# Fitting a three-helix minibinder to a mandelate racemase family protein

An arginine near the end of the target's chain stood at one edge of the binding site, offering a positive charge beside a patch of leucines, isoleucine and methionine. The target was a bacterial mandelate racemase/muconate lactonizing enzyme C-terminal domain-containing protein, and its partner was a 76-residue minibinder. All structures and shifts in binding described here were computed, not measured.

Target sequence: MKITNVRLIAFNRPPPGAASDFAIKNTGDTLIDLLTKYVAVRIETDEGVSGETLSLGGGVGMAYYIESTVKPYLIGKNPLHREAIWQGMWHYNRFWLSPVTMIGVIDTALWDLYGKLTNQPVAQILGLYRDKLPTYASSMTKPTRGEFVEEALRYKERGFHGYKVHAIGDPEADIDICTRIRAAVGDAYALMIDVVSGYDQAQAMRVGRALEELGFLWYEEPLREYDVHGYKMLCDKLDIPIAGVEVNEGSMYTTPEYIVTRAVDIVRSCVGFKAGIGQVKKTAGMAEAFGMNCELHTNGNPVLDAANLAVAASIKNTSFFEQLVPERLFNFGVEKFIEIDADGYAHVPAGPGLGMKIDWDYVGRYAVAEM

Starting binder: MSEREERRRRFDAARRELQAAAKELYNKSETEEEKEFVSFGFSIFINYINSLFNSGEDIDELLELINEATEYIRSL

Predicted starting complex, target first:
Amino acid sequence: MKITNVRLIAFNRPPPGAASDFAIKNTGDTLIDLLTKYVAVRIETDEGVSGETLSLGGGVGMAYYIESTVKPYLIGKNPLHREAIWQGMWHYNRFWLSPVTMIGVIDTALWDLYGKLTNQPVAQILGLYRDKLPTYASSMTKPTRGEFVEEALRYKERGFHGYKVHAIGDPEADIDICTRIRAAVGDAYALMIDVVSGYDQAQAMRVGRALEELGFLWYEEPLREYDVHGYKMLCDKLDIPIAGVEVNEGSMYTTPEYIVTRAVDIVRSCVGFKAGIGQVKKTAGMAEAFGMNCELHTNGNPVLDAANLAVAASIKNTSFFEQLVPERLFNFGVEKFIEIDADGYAHVPAGPGLGMKIDWDYVGRYAVAEM
Amino acid sequence: MSEREERRRRFDAARRELQAAAKELYNKSETEEEKEFVSFGFSIFINYINSLFNSGEDIDELLELINEATEYIRSL
């Protein structure tokens, strides 16, 4: 079996509503591109089996990286040699100077291909520990504090097992938000906060102590990802678990420093930022061996998040599926979305591969380039 | 007040004014879809300016960016 082609369609989904004009005006096109510009990827073989995925943003720029570097590398390779292909991409990327997310995207398509070839879900190939996970609602940062409370209550009523606040980045406001949500949802409901590196060390300590009093389940990314000493200090001084390593460069190869030194209590990982399904599975195994959870995060599209769900379903040391809300902003480009049932469980898709079918009519409608 | 403390004070004040403008737009929005779109744009922009502040961006340039955004939101 040989790879014969890598089909690429760069497409621009419509921005989700009037807020896109706000973002475009004030950030230029850069941040809205992250949420609107994608590549649909199909890896084709000489045996009529294909693997499909969506990129982690990037649009035409990501398509050109794939076309000029990894596509020539992939042609003629045996797609069953996934680890050899991955190691080659990792080695050559020192010279390709391409985003690490390109490697993750290609790896997910190769896993989808193998699952289709063998007529099995990828989660089953990885070794199922479970076939569904409890879901938490992962907020967007809200303009008013009351909106966080309203959203948390709404998703609790829908059966979601927890709620994660994306912080404003102002400690006093963030503590007040967390206090109000805790009061509204009760003492037993799982609450988390993700600061997206918004604090300095003194602010991170102040907020962390308040979160301990509020019984938060974890405290995610309070500092920049490279501040290993700051993370170590927080882990040493706070009882609330510190979650991190989500966006650190180097995939699984830079995670051991945080694990061994206990500069994190919970390891974050995903197939997009950490260069694929195989690497995330290895990262979760490392965390497990050290008695730590690996809580996977979302990549914000249904195909990559089906890949994240497949890995999460195959490991013991994770607690949730992360669903960015409102869901309709992140559900696009496929025929059927990940099912979250009335009891708040995300179900591993039953179909072969990733269990996702790219809606090629949708992709074609918004296509801006094909390669 | 140190230069670092003054820089933070100015940023915090401008960020609060941005939040107030976004809240005004959110509250005058008539549908859940409109409110979600206001929240989406605010979420992107707040993370962007926090990142610029934490990376040491020049405070006068950063305040100009934030004040332009605040003015634009209030024009909607």

That arginine, target R328, formed a salt bridge with binder E36. The binder's second helix ran through the middle of the site, while its first helix lay along target P143 and G169 and its third met target F22 and N26. Each design was made from the best one so far, called the parent sequence.

## 1. A22V/I46M/N54P

After A22V/I46M/N54P, the binder was predicted to hold the target more loosely than the parent sequence did. In the parent, binder A22 rested on target P143, binder I46 touched target T141, and binder N54 hydrogen-bonded to the target backbone at S197 and G198. The variant could not be placed reliably. Proline may have disrupted the second helix, though either larger side chain could also have hurt.

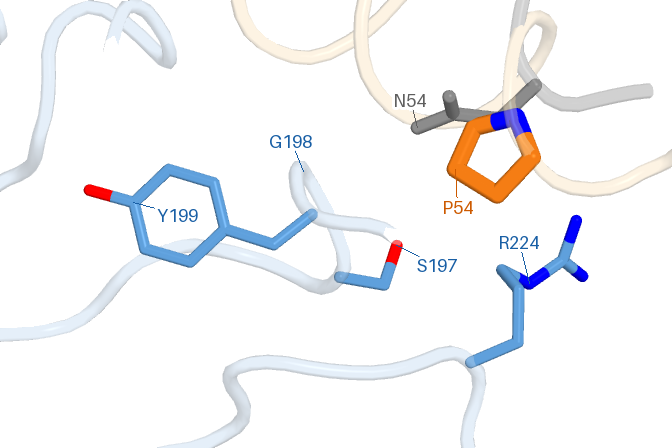
N54P near target S197, G198 and Y199, with the old side chain gray, the new one orange and target residues blue. In every panel, a dashed line is a polar contact in that particular model; only those that persist from model to model count as bonds in the text.

## 2. F42Y/S43N/I44L

According to the prediction, the F42Y/S43N/I44L variant bound worse than the parent sequence. Binder F42 had lain along target T141 to P143, binder S43 had hydrogen-bonded to the T141 backbone, and binder I44 had met target L31 and L35. No dependable pose emerged, so it is only an inference that this central stretch was sensitive to modest changes in shape.

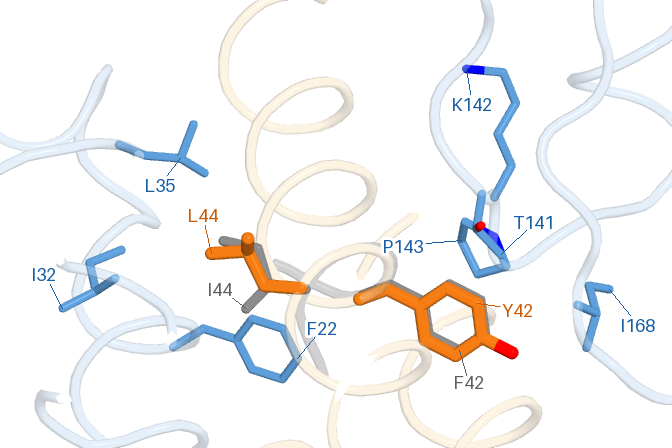
F42Y and I44L with target I32, L35 and T141 to P143.

## 3. R8Y/F42E

R8Y/F42E, applied to this binder, yielded a looser predicted binder. It removed the salt bridge from binder R8 to target D200 and put a charge where binder F42 had covered the target loop around P143. Either could have been costly, and the modelled complex was too uncertain to separate them.

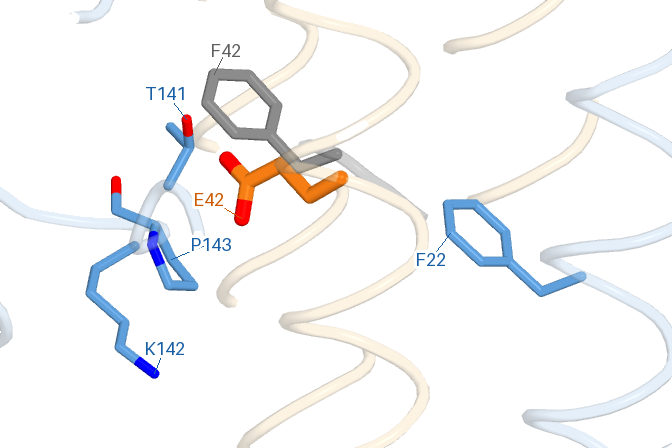
F42E beside target T141, K142 and P143.

## 4. E36Q/F40W

The model suggested that E36Q/F40W left affinity about where it was. Binder Q36 stayed against target P326 and replaced the salt bridge to target R328 with a hydrogen bond. Binder W40 kept target L35, M140 and L329, trading I32 for P15 and P16. The hydrophobic patch apparently had room for a larger ring, but the starting design remained the parent.

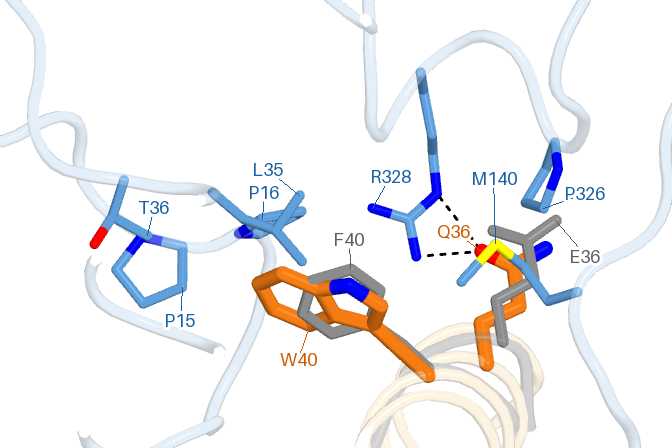
E36Q and F40W among target P15, P16, L35, M140, P326 and R328.

## 5. R15V/S43F

Predicted affinity following R15V/S43F turned out lower. Binder R15 and S43 had hydrogen-bonded to the target backbone at G169 and T141, respectively. Neither new side chain can form such bonds, and phenylalanine needs far more room than serine. Without a trustworthy pose, both explanations stayed tentative.

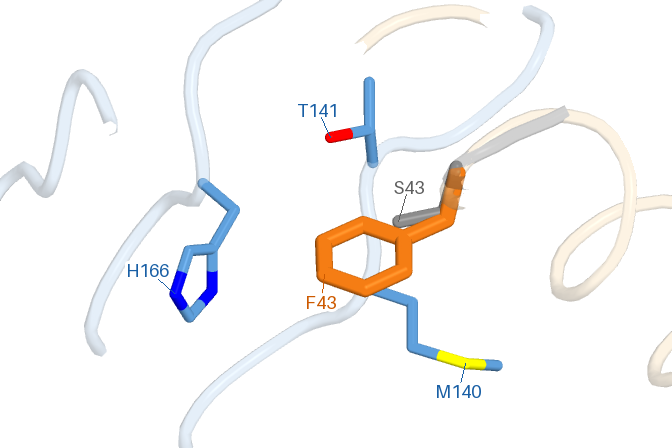
S43F beside target M140, T141 and H166.

## 6. R15H/Q19I/F40V

The binder was changed by R15H/Q19I/F40V, and what followed was weaker predicted binding. Binder R15 had reached target G169 and D170, binder Q19 had touched target I168, and binder F40 had filled the hydrophobic patch. Shorter side chains at 15 and 40 may have fallen short of their partners, although the model settled on no clear arrangement.

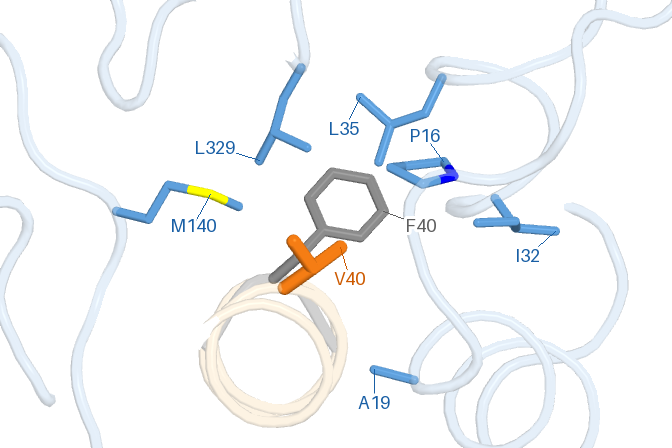
F40V facing target I32, L35, M140 and L329.

## 7. E36A/F42Y

After E36A/F42Y, the binder's computed hold was looser than that of the parent sequence, and its position was uncertain. Alanine could not keep the salt bridge to target R328, while tyrosine added a hydroxyl to the ring that had lain against target P143. F42Y had now appeared in two losing designs, but never alone.

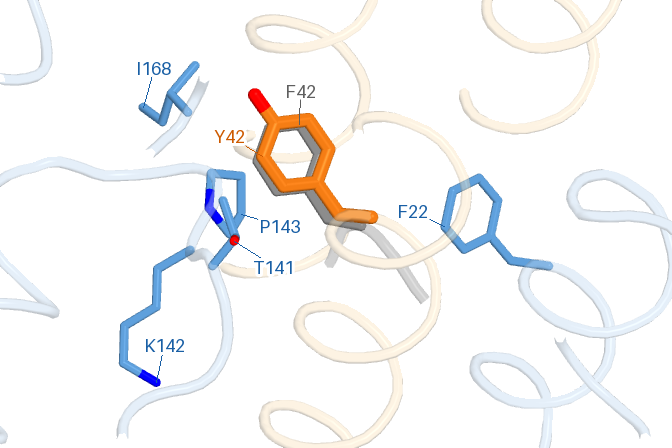
F42Y near target T141, K142, P143 and I168.

## 8. K23R/N47S/Y72A

According to the prediction, the K23R/N47S/Y72A variant bound much as the parent sequence did. Binder R23 touched target T144 just as lysine had, and binder N47 had little contact to lose. Binder Y72 had covered target D21, F22 and K25, whereas A72 touched target N26, suggesting that the ring was dispensable. None of these changes was kept.

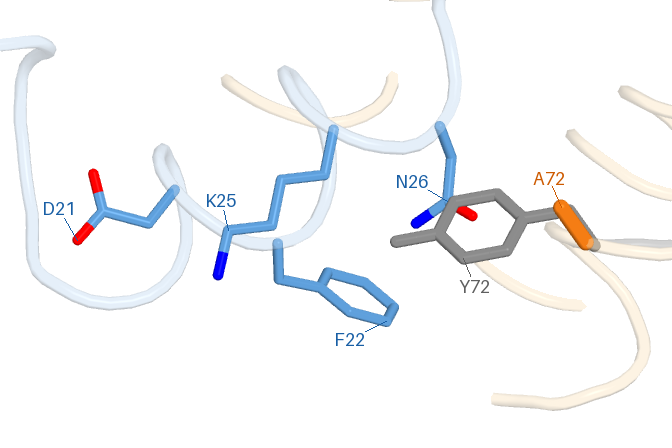
Y72A beside target D21, F22, K25 and N26.

## 9. F37E/A69T

F37E/A69T yielded a far tighter predicted binder, which became the parent sequence. Binder F37 had sat among target P16, G17, A19, R328 and L329. Glutamate kept the contacts with P16 and G17 and formed a salt bridge with R328, so an acid plausibly suited this partly polar spot better than a ring.

Binder T69 hydrogen-bonded to target N26, as the alanine's backbone had, and also reached target F22. Elsewhere, binder L65 settled against target N26, and binder N54 lost its bond to target G198. Either change, or both, could have driven the gain.

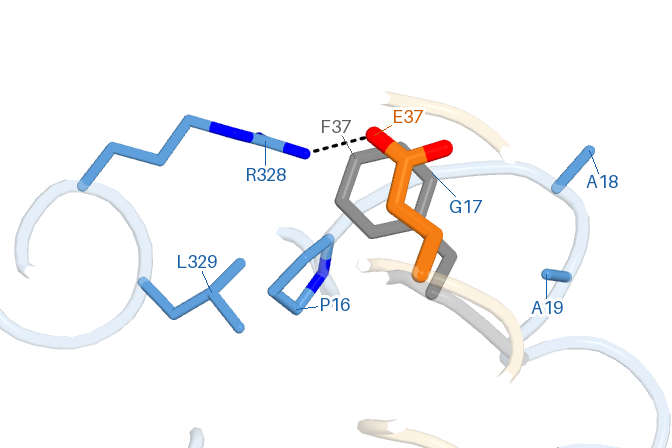
F37E among target P16 to A19, R328 and L329.

## 10. S51D/N54Q/Y72Q

The model suggested that S51D/N54Q/Y72Q left affinity higher than before, and all three changes were carried forward. Binder S51 had lacked a steady partner, while D51 grazed target R224, perhaps drawn by its opposite charge. Binder Q54 bonded to the target backbone at G198 instead of S197.

Binder Q72 gave up tyrosine's contacts with target F22 and K25 for a hydrogen bond to target N26. Binder T69 lost its own bond to N26, and binder F45 came into contact with that residue.

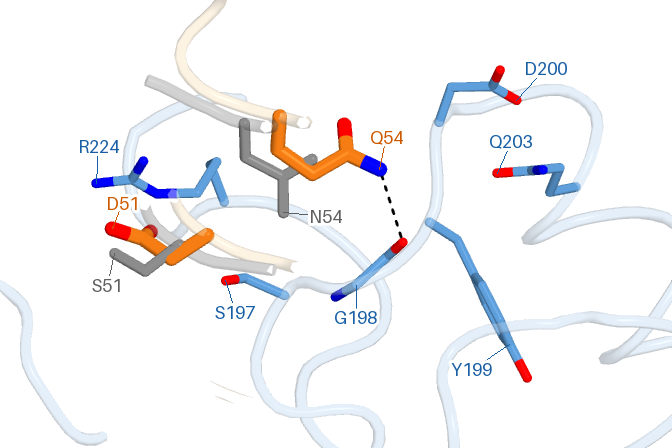
S51D and N54Q near target S197, G198 and R224.

## 11. I44K/F45T

Computed affinity following I44K/F45T turned out lower. Binder I44 had leaned on target A23 and L31, and binder F45 on target A23, N26 and T27. Their replacements met target I32 and I24, respectively, and binder Q72 lost its bond to target N26. Charged and polar side chains were probably poor covers for this largely nonpolar surface.

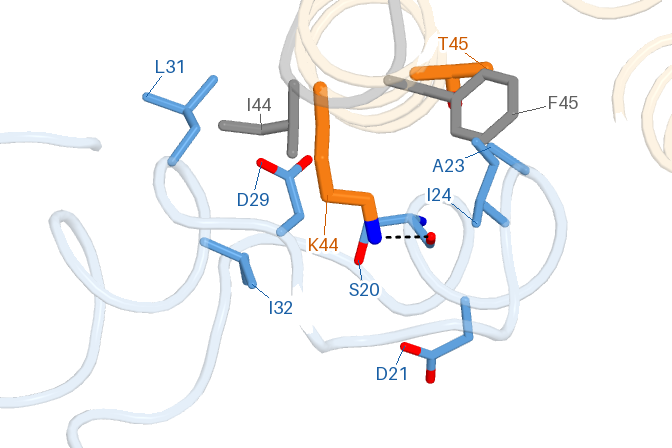
I44K and F45T with target A23, I24, L31 and I32.

## 12. E36D/S39N

The binder was changed by E36D/S39N, and predicted binding improved, giving a new parent sequence. Binder D36, though shorter, still touched target P326 and paired with target R328. Binder S39 had only brushed target M140 to P143, whereas N39 hydrogen-bonded to target E147. Bonds also formed from binder Y26 to target E147 and from binder T69 to target N26, so the benefit may have been spread across the interface.

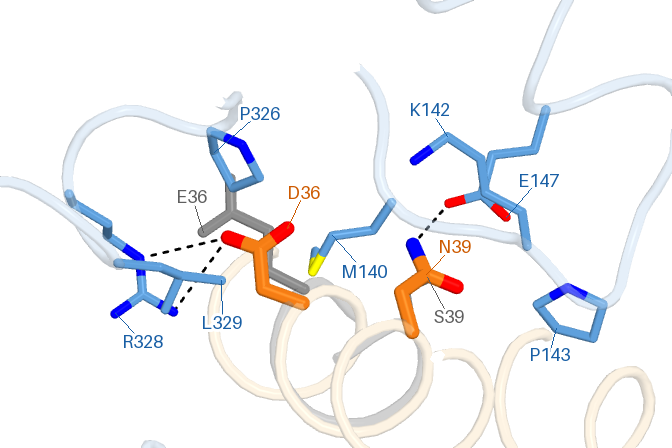
E36D and S39N with target M140, E147, P326 and R328.

## 13. R15Q/F40L/F45I

After R15Q/F40L/F45I, the binder was expected to hold on about as tightly as the parent sequence, which stayed in place. Binder Q15 lost the bond to target G169. Binder L40 kept target P16 and M140 but not I32 or L35, and binder I45 shifted from target N26 and T27 to F22. Binder S43 also stopped resting on target T141.

New contacts may have compensated: binder Q19 bonded to target D170, while binder Y26 and F42 reached target T144 and I168, respectively.

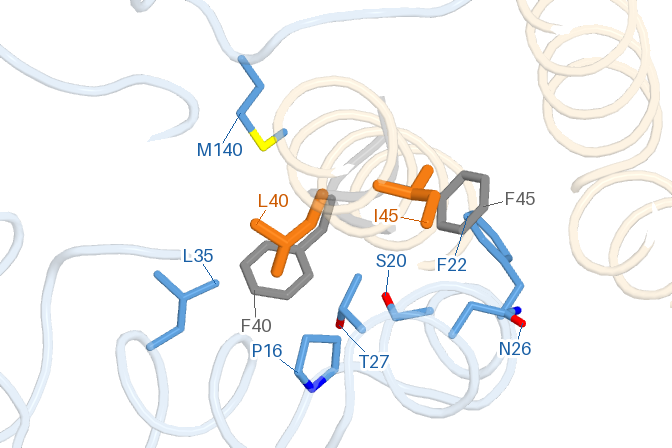
F40L and F45I among target P16, F22, N26, T27, L35 and M140.

## 14. A13K/Q19T/K23E

According to the prediction, the A13K/Q19T/K23E variant bound better than the parent sequence, and it took over that role. Binder position 13 had no steady target contact before or after. Binder T19 stayed against target P143 without glutamine's bond to its backbone, and binder E23 touched target P143 as well as T144. A salt bridge from binder R4 to target D200 disappeared. These contacts did not readily explain the gain.

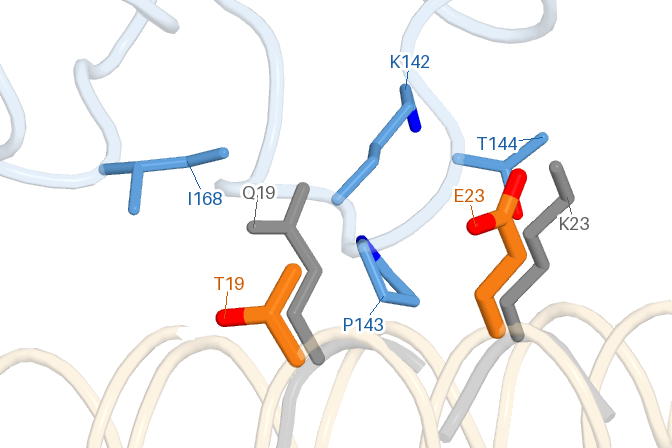
Q19T and K23E beside target P143 and T144.

## 15. R15K/D36A

R15K/D36A, applied to this parent, yielded a far looser predicted binder. Binder K15 kept the bond to target G169 but no longer lay against D170. Binder A36 lost the salt bridge and scarcely reached target R328. Binder E37 also left target P16, while binder S43 gained target M140. Losing the acid was a plausible cause, echoing design 7, though neither design tested alanine alone.

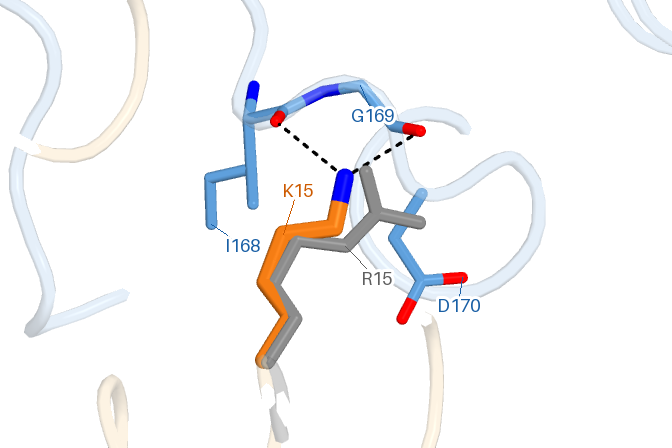
R15K beside target I168, G169 and D170.

## 16. A22R/N47G

The model suggested that A22R/N47G left affinity far lower than before. Binder R22 stayed on target P143 and even added a salt bridge to target E147. However, binder G47 lost asparagine's faint contacts with target L31, T141 and V196, and binder E37 came away from target A19. Glycine may have destabilized the second helix, or the bulky arginine may have nudged the binder out of position.

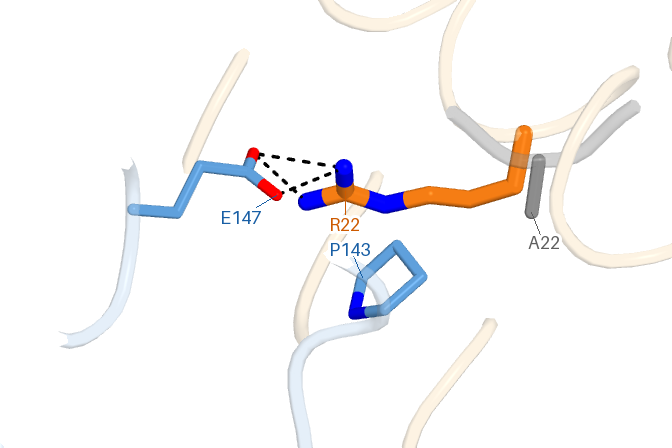
A22R beside target P143 and E147.

## The best design

Design 14 was the best overall, with a confidently modelled interface and far better predicted binding than the start. It carried A13K/Q19T/K23E/E36D/F37E/S39N/S51D/N54Q/A69T/Y72Q.

Final binder: MSEREERRRRFDKARRELTAAAEELYNKSETEEEKDEVNFGFSIFINYINDLFQSGEDIDELLELINETTEQIRSL

Some contacts differed from those first seen. In this complex, binder E37 hydrogen-bonded to the target backbone at A18 and A19, binder N39 lay against target M140 and K142, and binder D51 formed a salt bridge with target R224.

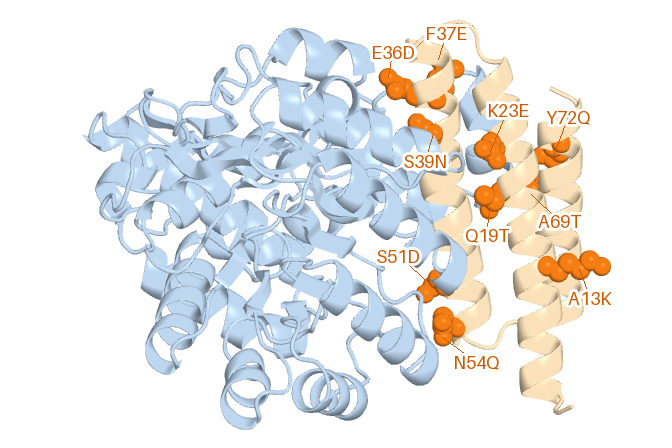
The final complex, with the target pale blue, the binder pale orange and side chains that differ from the start as orange spheres.

## What this target wants from a binder

The predictions favored a hydrophobic center on the binder's second helix: F40 against target L35 and M140, F42 along target T141 to P143, and I44 and F45 against the target surface from A23 to L31. Within it, the small binder S43 bonded to the target's T141 backbone. Tryptophan or leucine at binder position 40 and isoleucine at 45 were tolerated alongside other changes.

Around that center, they favored polar binder residues: acids at 36 and 37 near target R328 and the A18 and A19 backbone, asparagine at 39, aspartate at 51 facing target R224, glutamine at 54 for target G198, and threonine at 69 with glutamine at 72 for target N26. Arginines on the binder's first helix complemented target D170 and D200.

They disfavored designs with proline or glycine introduced into the binder's second helix, alanine at 36, larger residues at 22 or 43, replacements for F42, or polar residues at 44 and 45. Because every change came with others, these preferences describe combinations more firmly than single residues.